Fitting a minibinder to Echinococcus centrin 3

The surface this binder covers on Echinococcus centrin 3 is a hydrophobic patch, formed mostly by helices and edged with acidic side chains. The binder, an 87-residue chain with three helices, lays its second helix across the patch while the first and third touch the edges.

Target sequence: MSGNTVLKPAMSNLSPAQMQEISEAFALFDNDKDNRLSPYEFKVALVALGFELKPTEISELLQSVDLTADDKIAFRDFFSIVKKLIQERDPITEIVQAFKLFDEESSGKISYRTLKKIAKELGENLSDDELHVMIDEFDRDGDRSISLEEFMNILSE

Starting binder: SEEKVEKAIEKIEELDEKRLVKLKKRLVKKYAKEGASENVIEIAFLFLKALSKEVLKYLIKLLKDAADDDDDELDKKIKKILAKLAQ

This is the structural model for those sequences.
């Protein structure tokens, strides 16, 4: 019943299971039990949650928050950062993976021919007129293909 | 006649709904064995559904434009579209 709003506000809310996982990672590395993480503990907690960030990305995240008086990261800021990372990673990563199902040759585009081939494999025999209708509505640069950007635009509606 | 076209459109929309259910099942069958997650497959389905909606609009427009054709020509167009959607 759900499912057609992957890019919409519903993805801005974390599930109870996700919130539990974040809390557990924070608590695991909060060695002093002061509800704060050192910058090192912050990095390790992110790794424990499965994020592989470059040192520059971690530095940028640390600069984005007001550290506590003892130069640590409060739970509220940790939670906000992880929430943002999950939101940015999950929708985009899954959309790119879905696009790659159709872009079998890794051309960066879903061509007229590719769409016809995949539709036939799914039991749909599309006429040339039907293919043109499908692609022309969403093809903004006139190259008779659907780019990743256009793919994302279709899904955000 | 317009009444015949309107009845055909109702049937077309009914068959399209069933066709989309079959399409989703086939998409799951094809891509789950290739390791695609449930969310990835849902996204792929939403994409195809959006494209299919434009084809449906096109087919409906063809019938509306043909409303003044003689009954035999209109019947042929209706039958062809319905057979396509029922496959």
């Amino acid at each position: 019943m759900s499912g057609n709003t992957v890019l919409k506000p519903a993805m801005s809310n974390l599930s109870p299971a996700q919130m539990q996982e974040i809390s557990e990672a924070f608590a695991l590395f909060d060695n002093d039990k002061d509800n704060r993480l050192s910058p090192y503990e912050f990095k390790v907690a992110l790794v424990a949650l499965g994020f592989e960030l470059k040192p520059t990305e971690i530095s940028e995240l640390l600069q984005s928050v007001d550290l506590t008086a003892d130069d640590k990261i409060a739970f509220r800021d940790f939670f906000s950062i992880v929430k943002k990372l999950i939101q940015e990673r999950d929708p985009i990563t899954e959309i790119v993976q879905a696009f790659k199902l159709f872009d079998e040759e890794s051309s960066g585009k879903i061509s007229y021919r590719t769409l016809k081939k995949i539709a036939k494999e799914l039991g749909e025999n599309l006429s040339d007129d039907e293919l043109h209708v499908m692609i022309d509505e969403f093809d903004r640069d006139g190259d008779r293909s659907i780019s990743l950007e256009e793919f994302m635009n279709i899904l955000s509606e | 006649s317009e009444e015949k076209v309107e009845k055909a459109i109702e049937k077309i929309e009914e068959l399209d709904e069933k066709r989309l259910v079959k399409l989703k099942k086939r998409l799951v069958k094809k891509y789950a064995k290739e390791g695609a997650s449930e969310n990835v497959i849902e996204i792929a389905f939403l994409f195809l559904k959006a494209l299919s909606k434009e084809v449906l609009k096109y087919l409906i427009k063809l019938l509306k434009d043909a409303a003044d054709d003689d009954d035999d020509e209109l019947d042929k167009k209706i039958k062809k579209i319905l057979a396509k959607l029922a496959q």

Every structure and binding change here comes from a computational model that assesses predicted interfaces, and nothing is measured. A script picks the swaps, and each mutant is built on and compared with the current lead, the best design so far. Residues numbered above 87 belong to the target, and the rest to the binder unless marked otherwise.

Q: What comes of Ala36 to Gln in the loop before helix 2, with Ala44 to Val, Glu54 to Leu and Leu59 to Ile in that helix?

A: The mutant is predicted to impair binding and is dropped. Gln36 adds a hydrogen bond to Gln97, Val44 reaches Ala98, Leu54 removes a negative charge beside Glu137, and Ile59 stays peripheral. However, Lys30, Val40 and Leu51 slip off Leu122, Leu101 and Ile146 respectively, which may outweigh those gains.

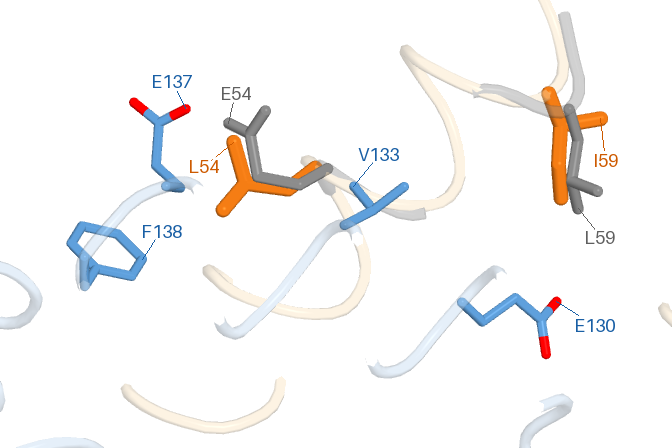
Glu54 to Leu and Leu59 to Ile near Glu130, Glu137 and Phe138, with old side chains gray, new ones orange and target residues blue. Only one of the repeated predictions is pictured each time, with dashes for its possible hydrogen bonds; the text counts only contacts that most of the models share.

Q: How about Arg26 to Leu in helix 1, with Glu42 to Asp, Ile43 to Val and Leu48 to His in helix 2?

A: Binding is predicted to suffer. Leu26 cannot keep arginine's hydrogen bond to the Leu122 backbone, the shorter Val43 loses Glu94, and His48 leaves Phe102 to hydrogen-bond with Glu124. Asp42 finds a salt bridge with Arg89, apparently too little compensation.

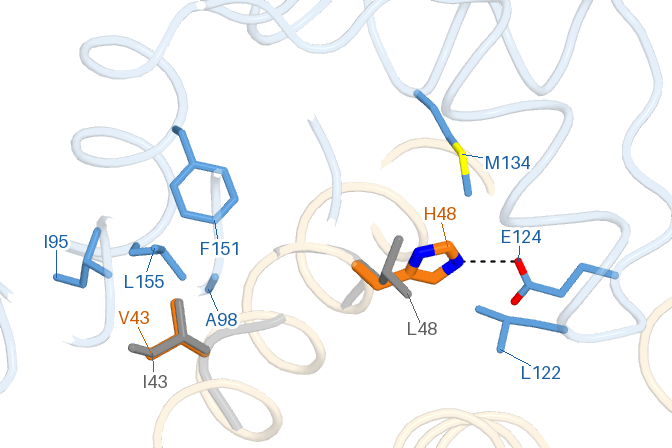
Ile43 to Val and Leu48 to His near Ile95, Glu124 and Phe151, with the old binder laid onto the new pose.

Q: What follows from Ala36 to Leu in the loop, Phe47 to Trp and Leu48 to Asn in helix 2, and Lys84 to Leu in helix 3?

A: These swaps are predicted to impair binding severely. The model cannot place the mutant reliably, so there are no new contacts to read. In the current lead, Phe47 and Leu48 both rest on Phe102, and Lys84 pairs with Glu130. Disturbing the greasy center while removing that charge is a plausible cause.

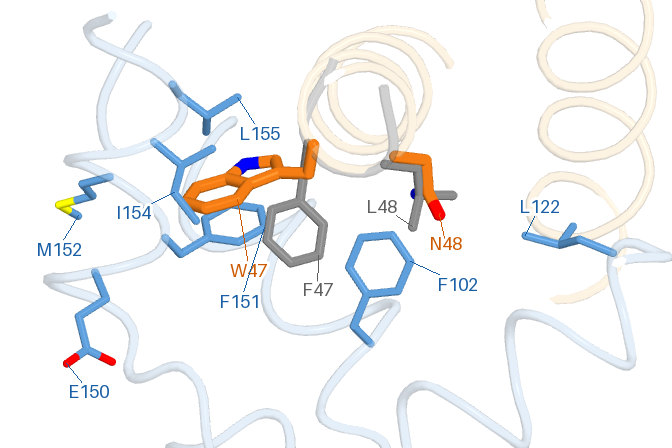
Phe47 to Trp and Leu48 to Asn near Phe102, Leu122 and Phe151, with the mutant laid onto the earlier design's pose.

Q: What if Ala36 to Leu and Phe47 to Trp come with Leu27 to Tyr in helix 1 and Glu54 to Asp?

A: Again a large loss of binding is predicted. The binder shifts, and Tyr27 meets Phe102 where leucine met Leu122. Trp47 adds Leu155 to its neighbors, but Ile43 loses Phe151 and Val40 loses Leu101, suggesting that the added bulk unseats helix 2. Leu36 still touches Leu101, and Asp54 still faces the like-charged Glu137.

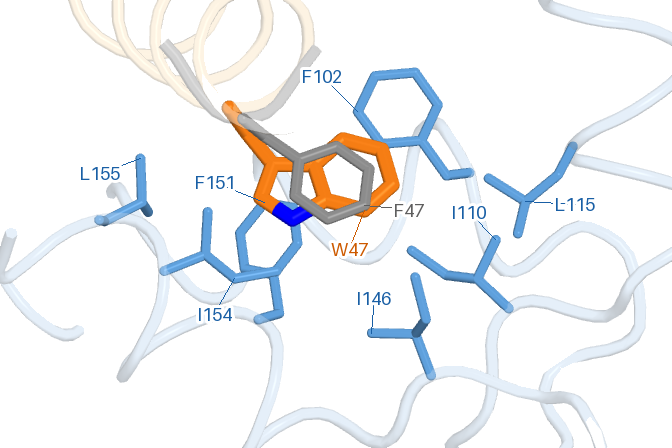
Phe47 to Trp among Phe102, Ile110, Phe151 and Leu155.

Q: What happens with Tyr31 to Phe in helix 1 and Ser52 to Phe in helix 2?

A: The pair is predicted to improve binding, and this mutant becomes the current lead. Phe31 keeps its contact with Leu101 while shedding a hydroxyl. Serine only grazed Met134, whereas Phe52 lies against Met134, Leu126 and Glu124. That extra buried surface is a likely contributor, though neither swap is tested alone.

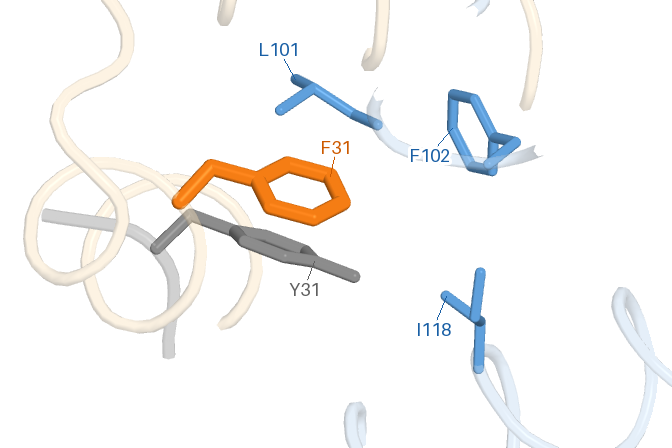
Tyr31 to Phe beside Leu101, Phe102 and Ile118.

Q: How do Leu46 to Met, Phe47 to Ile and Leu51 to Ile in helix 2 fare alongside Lys84 to His?

A: Predicted binding is sharply impaired. Ile47 no longer reaches Phe102, Ile110 or Ile146, and Ile51 loses Leu115 and Ile146. Isoleucine is hydrophobic but branches near the backbone, so it probably leaves the patch underfilled. Met46 settles against Leu155, while His84 keeps a hydrogen bond to Glu130 in place of the salt bridge.

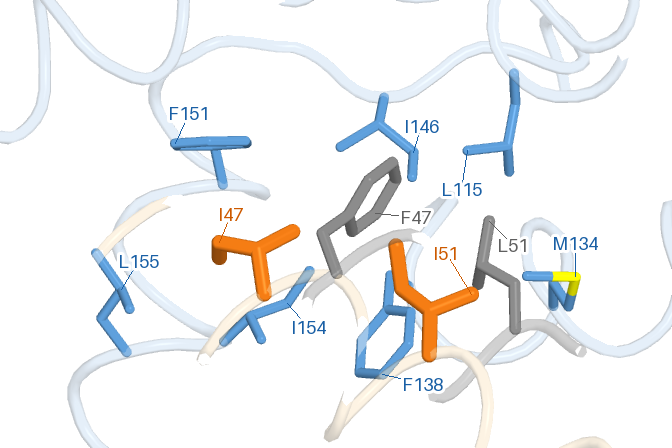
Phe47 to Ile and Leu51 to Ile near Leu115, Met134, Ile146 and Phe151.

Q: What about Arg19 to His, Arg26 to Leu and Phe31 to Arg in helix 1, plus Lys84 to Gln?

A: The model predicts impaired binding. His19 and Gln84 reduce salt bridges with Glu124 and Glu130 to hydrogen bonds, and Leu26 gives up the Leu122 backbone bond. Arg31 pairs with Glu121, but Lys30 loses its own bridge there, so the acidic edge seems to end up with less charge pairing overall.

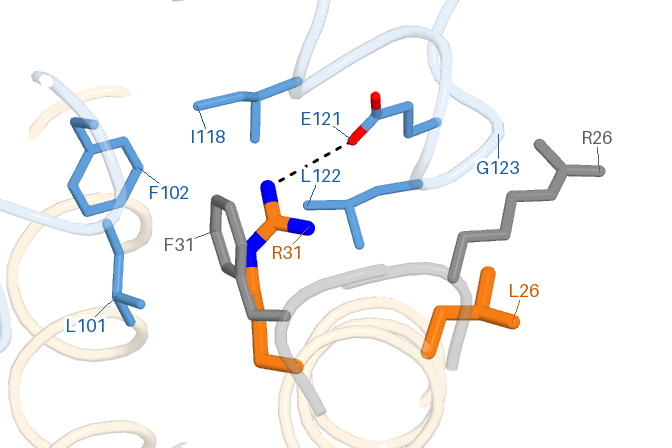
Phe31 to Arg and Arg26 to Leu near Leu101, Glu121 and Leu122.

Q: What is the effect of Ala36 to Asn, with Asn39 to Leu, Leu48 to Gln and Leu51 to Met in helix 2?

A: The combination is predicted to impair binding greatly, and no trustworthy pose emerges. Leucine cannot make Asn39's hydrogen bond to Glu94, and the swaps at 36 and 48 put polar groups where the current lead touches Leu101 and Phe102. Either change, or altered packing at 51, could be responsible.

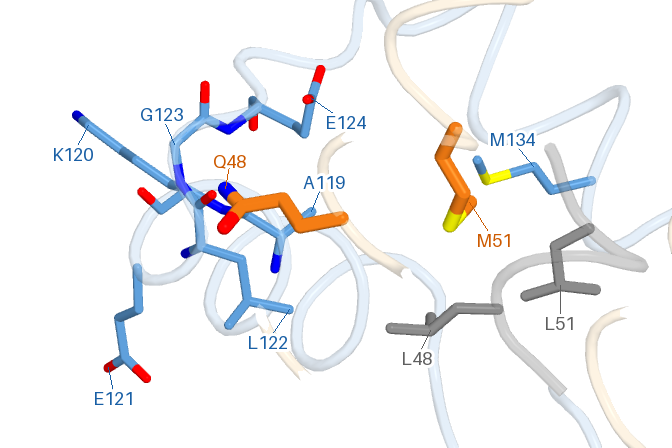
Leu51 to Met and Leu48 to Gln near Leu122, Glu124 and Met134, with the mutant laid onto the earlier design's pose.

Q: Where do Glu34 to Thr in helix 1 and Val40 to Gly, Leu51 to Phe and Glu54 to Ala in helix 2 take the design?

A: They are predicted to impair binding. Valine fitted against Glu94, Gln97, Ala98 and Leu101, whereas glycine barely meets that surface and tends to destabilize helices. Phe51 loses Ile146, Ala54 loses Phe138, and Thr34 remains marginal.

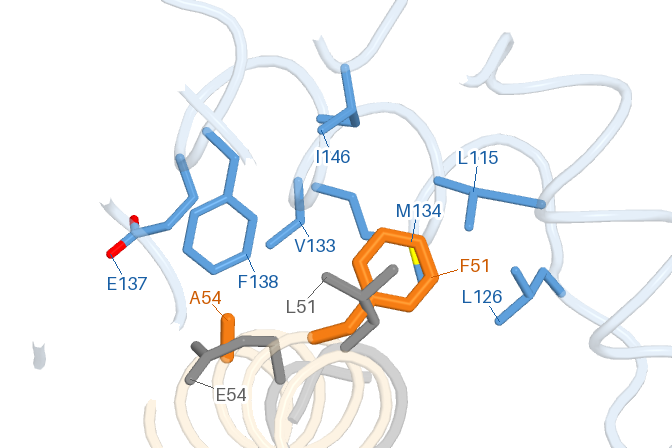
Leu51 to Phe and Glu54 to Ala near Leu115, Met134, Glu137 and Phe138.

Q: And Val40 to Ala, Leu46 to Ile, Phe52 to Arg and Glu54 to Asp, all in helix 2?

A: Impaired binding is the prediction. Ala40 falls short of Glu94 and Leu101, and Arg52 trades its packing on Leu126 and Met134 for a salt bridge with Glu124. Asp54 keeps the repulsion with Glu137 but loses its packing. Ile46 gains Leu155, yet the net loss of nonpolar contact probably matters more.

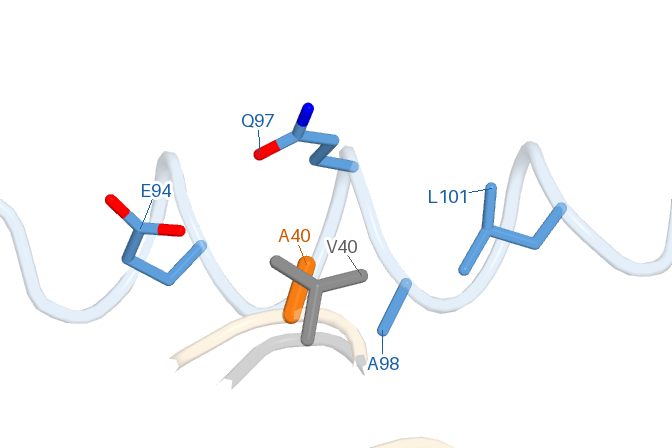
Val40 to Ala facing Glu94, Gln97, Ala98 and Leu101.

Q: What do Arg26 to Gln and Lys30 to Glu in helix 1 do together with Phe47 to Trp and Leu48 to Phe?

A: This mutant is also predicted to impair binding. Gln26 misses the Leu122 backbone bond, and Glu30 cannot form lysine's bridge to Glu121. Both larger rings reach Leu115, but Ile43 comes off Phe151 and Leu51 off Ile146, which may reflect crowding.

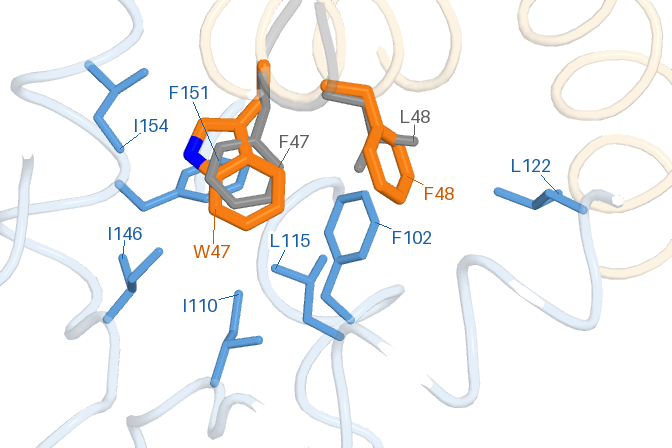
Phe47 to Trp and Leu48 to Phe among Phe102, Leu115, Leu122 and Phe151.

Q: How does Glu54 to Arg with Lys84 to Gln turn out?

A: Predicted binding is about unchanged, so the current lead stays. Arg54 removes the repulsion with Glu137 and hydrogen-bonds to the Met134 backbone. Gln84 loses lysine's bonds to Asn125 and Glu130, and the two effects may cancel.

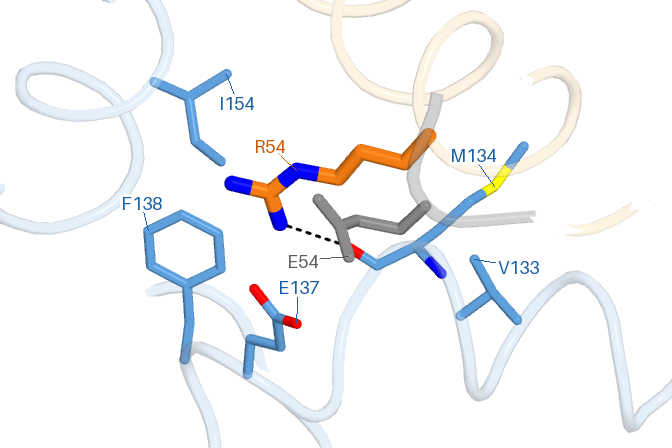
Glu54 to Arg near Met134, Glu137 and Phe138.

Q: What of Arg19 to Gln, Phe52 to Leu, Glu54 to Leu and Lys84 to Tyr?

A: The set is predicted to impair binding. Gln19 keeps a hydrogen bond to Glu124 without the charge pairing, and Tyr84 leaves Asn125 and Glu130 for Leu126, which Leu52 no longer reaches. Leu54 removes a repulsion, but the weakened polar contacts along the edge may count for more.

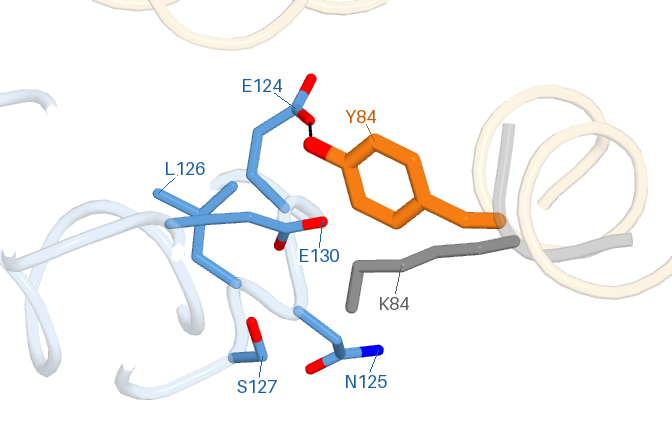
Lys84 to Tyr near Asn125, Leu126 and Glu130.

Q: What results from Leu23 to Val, Leu27 to Ile and Phe31 to Trp in helix 1, with Phe52 to Tyr?

A: No clear change in binding is predicted, and the swaps are not kept. Trp31 extends to Phe102 and Ile118, and Tyr52 hydrogen-bonds to Glu124 but loses Leu126. Val23 moves from Leu122 to Glu124 while Ile27 holds on to Leu122, so gains and losses appear to balance.

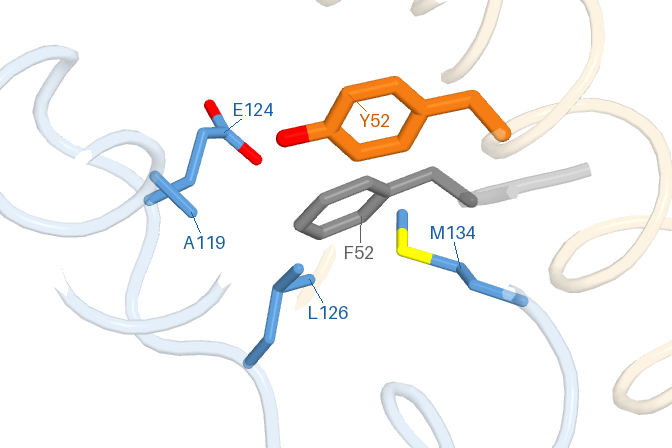
Phe52 to Tyr beside Glu124, Leu126 and Met134.

Q: What happens with Ala36 to Gly and Ala44 to Ser?

A: Binding is predicted to hold about steady, leaving the current lead in place. Ser44 still touches Phe102, while Gly36 and Val40 draw away from Leu101 and Lys30 finds a salt bridge with Glu104. Small side chains seem to be tolerated at both swapped positions.

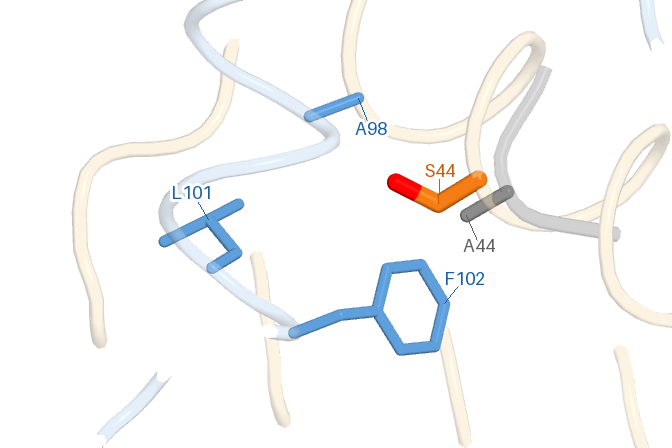
Ala44 to Ser near Ala98, Leu101 and Phe102.

Q: How about Leu27 to Val, with Ala50 to His, Glu54 to Arg and Leu59 to Tyr in helix 2?

A: This mutant is predicted to improve binding and takes over as the current lead. Arg54 now forms salt bridges with Glu150 and Glu157 as well as bonding to the Met134 backbone, turning repulsion into attraction. His50 reaches Ile154 and Glu157, which alanine barely approached or missed. Tyr59 hydrogen-bonds to Glu130 where leucine made no steady contact, and Val27 keeps Leu122. Arg54 brought no net gain in its earlier pairing, so its benefit may depend on its companions.

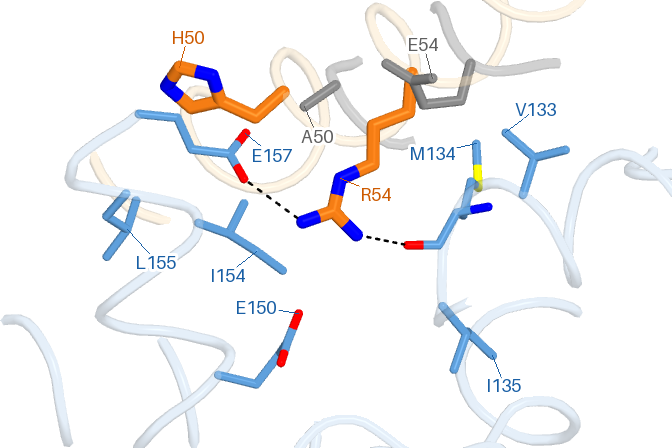
Glu54 to Arg and Ala50 to His near Met134, Glu150, Ile154 and Glu157.

Q: What comes of Asp16 to His and Arg26 to Asn in helix 1, with Phe52 to Leu and Lys84 to Gln?

A: Improved binding is predicted, and all four swaps are carried forward. Asn26 preserves the Leu122 backbone bond, and Gln84 now hydrogen-bonds to both the Asn125 backbone and Glu130. Arg19 picks up a salt bridge with Glu130, and Lys22 bonds to the Gly123 backbone. Leu52 keeps only Met134 and position 16 has no steady contact before or after, so the gain may come from the rearranged polar edge.

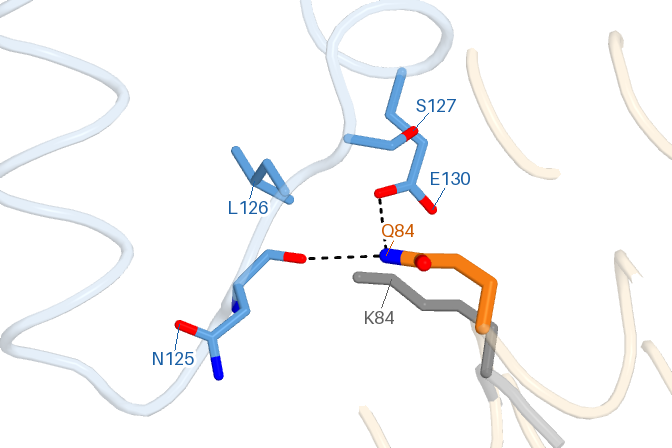
Lys84 to Gln beside Asn125, Ser127 and Glu130.

That mutant is the best design overall, with a confidently modelled interface and far better predicted binding than the start. It carries His16, Asn26, Val27, Phe31, His50, Leu52, Arg54, Tyr59 and Gln84.

Final binder: SEEKVEKAIEKIEELHEKRLVKLKKNVVKKFAKEGASENVIEIAFLFLKHLLKRVLKYYIKLLKDAADDDDDELDKKIKKILAQLAQ

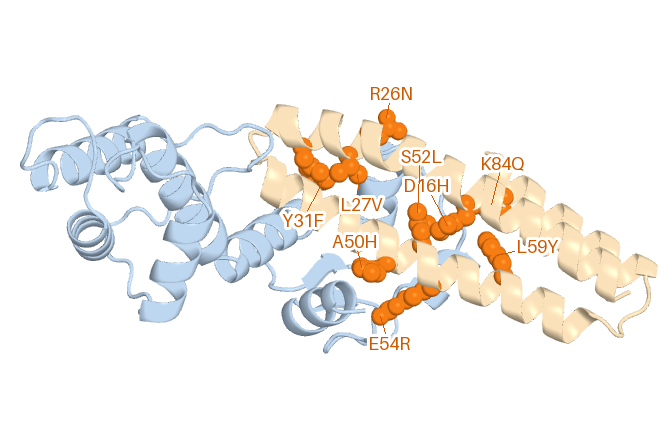
The final complex, with the target pale blue, the binder pale orange and side chains that differ from the start shown as orange spheres.

What does this target want? The predictions favor a well-fitted hydrophobic stripe on helix 2: Val40 against Ala98 and Leu101, Ile43 against Ile95 and Phe151, Phe47 and Leu48 against Phe102, and Leu51 against Leu115 and Met134. Every mutant that alters one of these fares worse, although each includes other swaps. Nonpolar side chains at 31 and 52 extend the stripe, with some freedom in size.

Around it, the predictions favor partners for the acidic edge and exposed backbone: positive charges at 19, 30 and 54, and hydrogen-bonding side chains at 26, 39, 59 and 84, with His50 beside Ile154 and Glu157. They argue against tryptophan or isoleucine at 47, polar residues at 48, shrinking Val40, and giving up the edge's polar contacts without a replacement.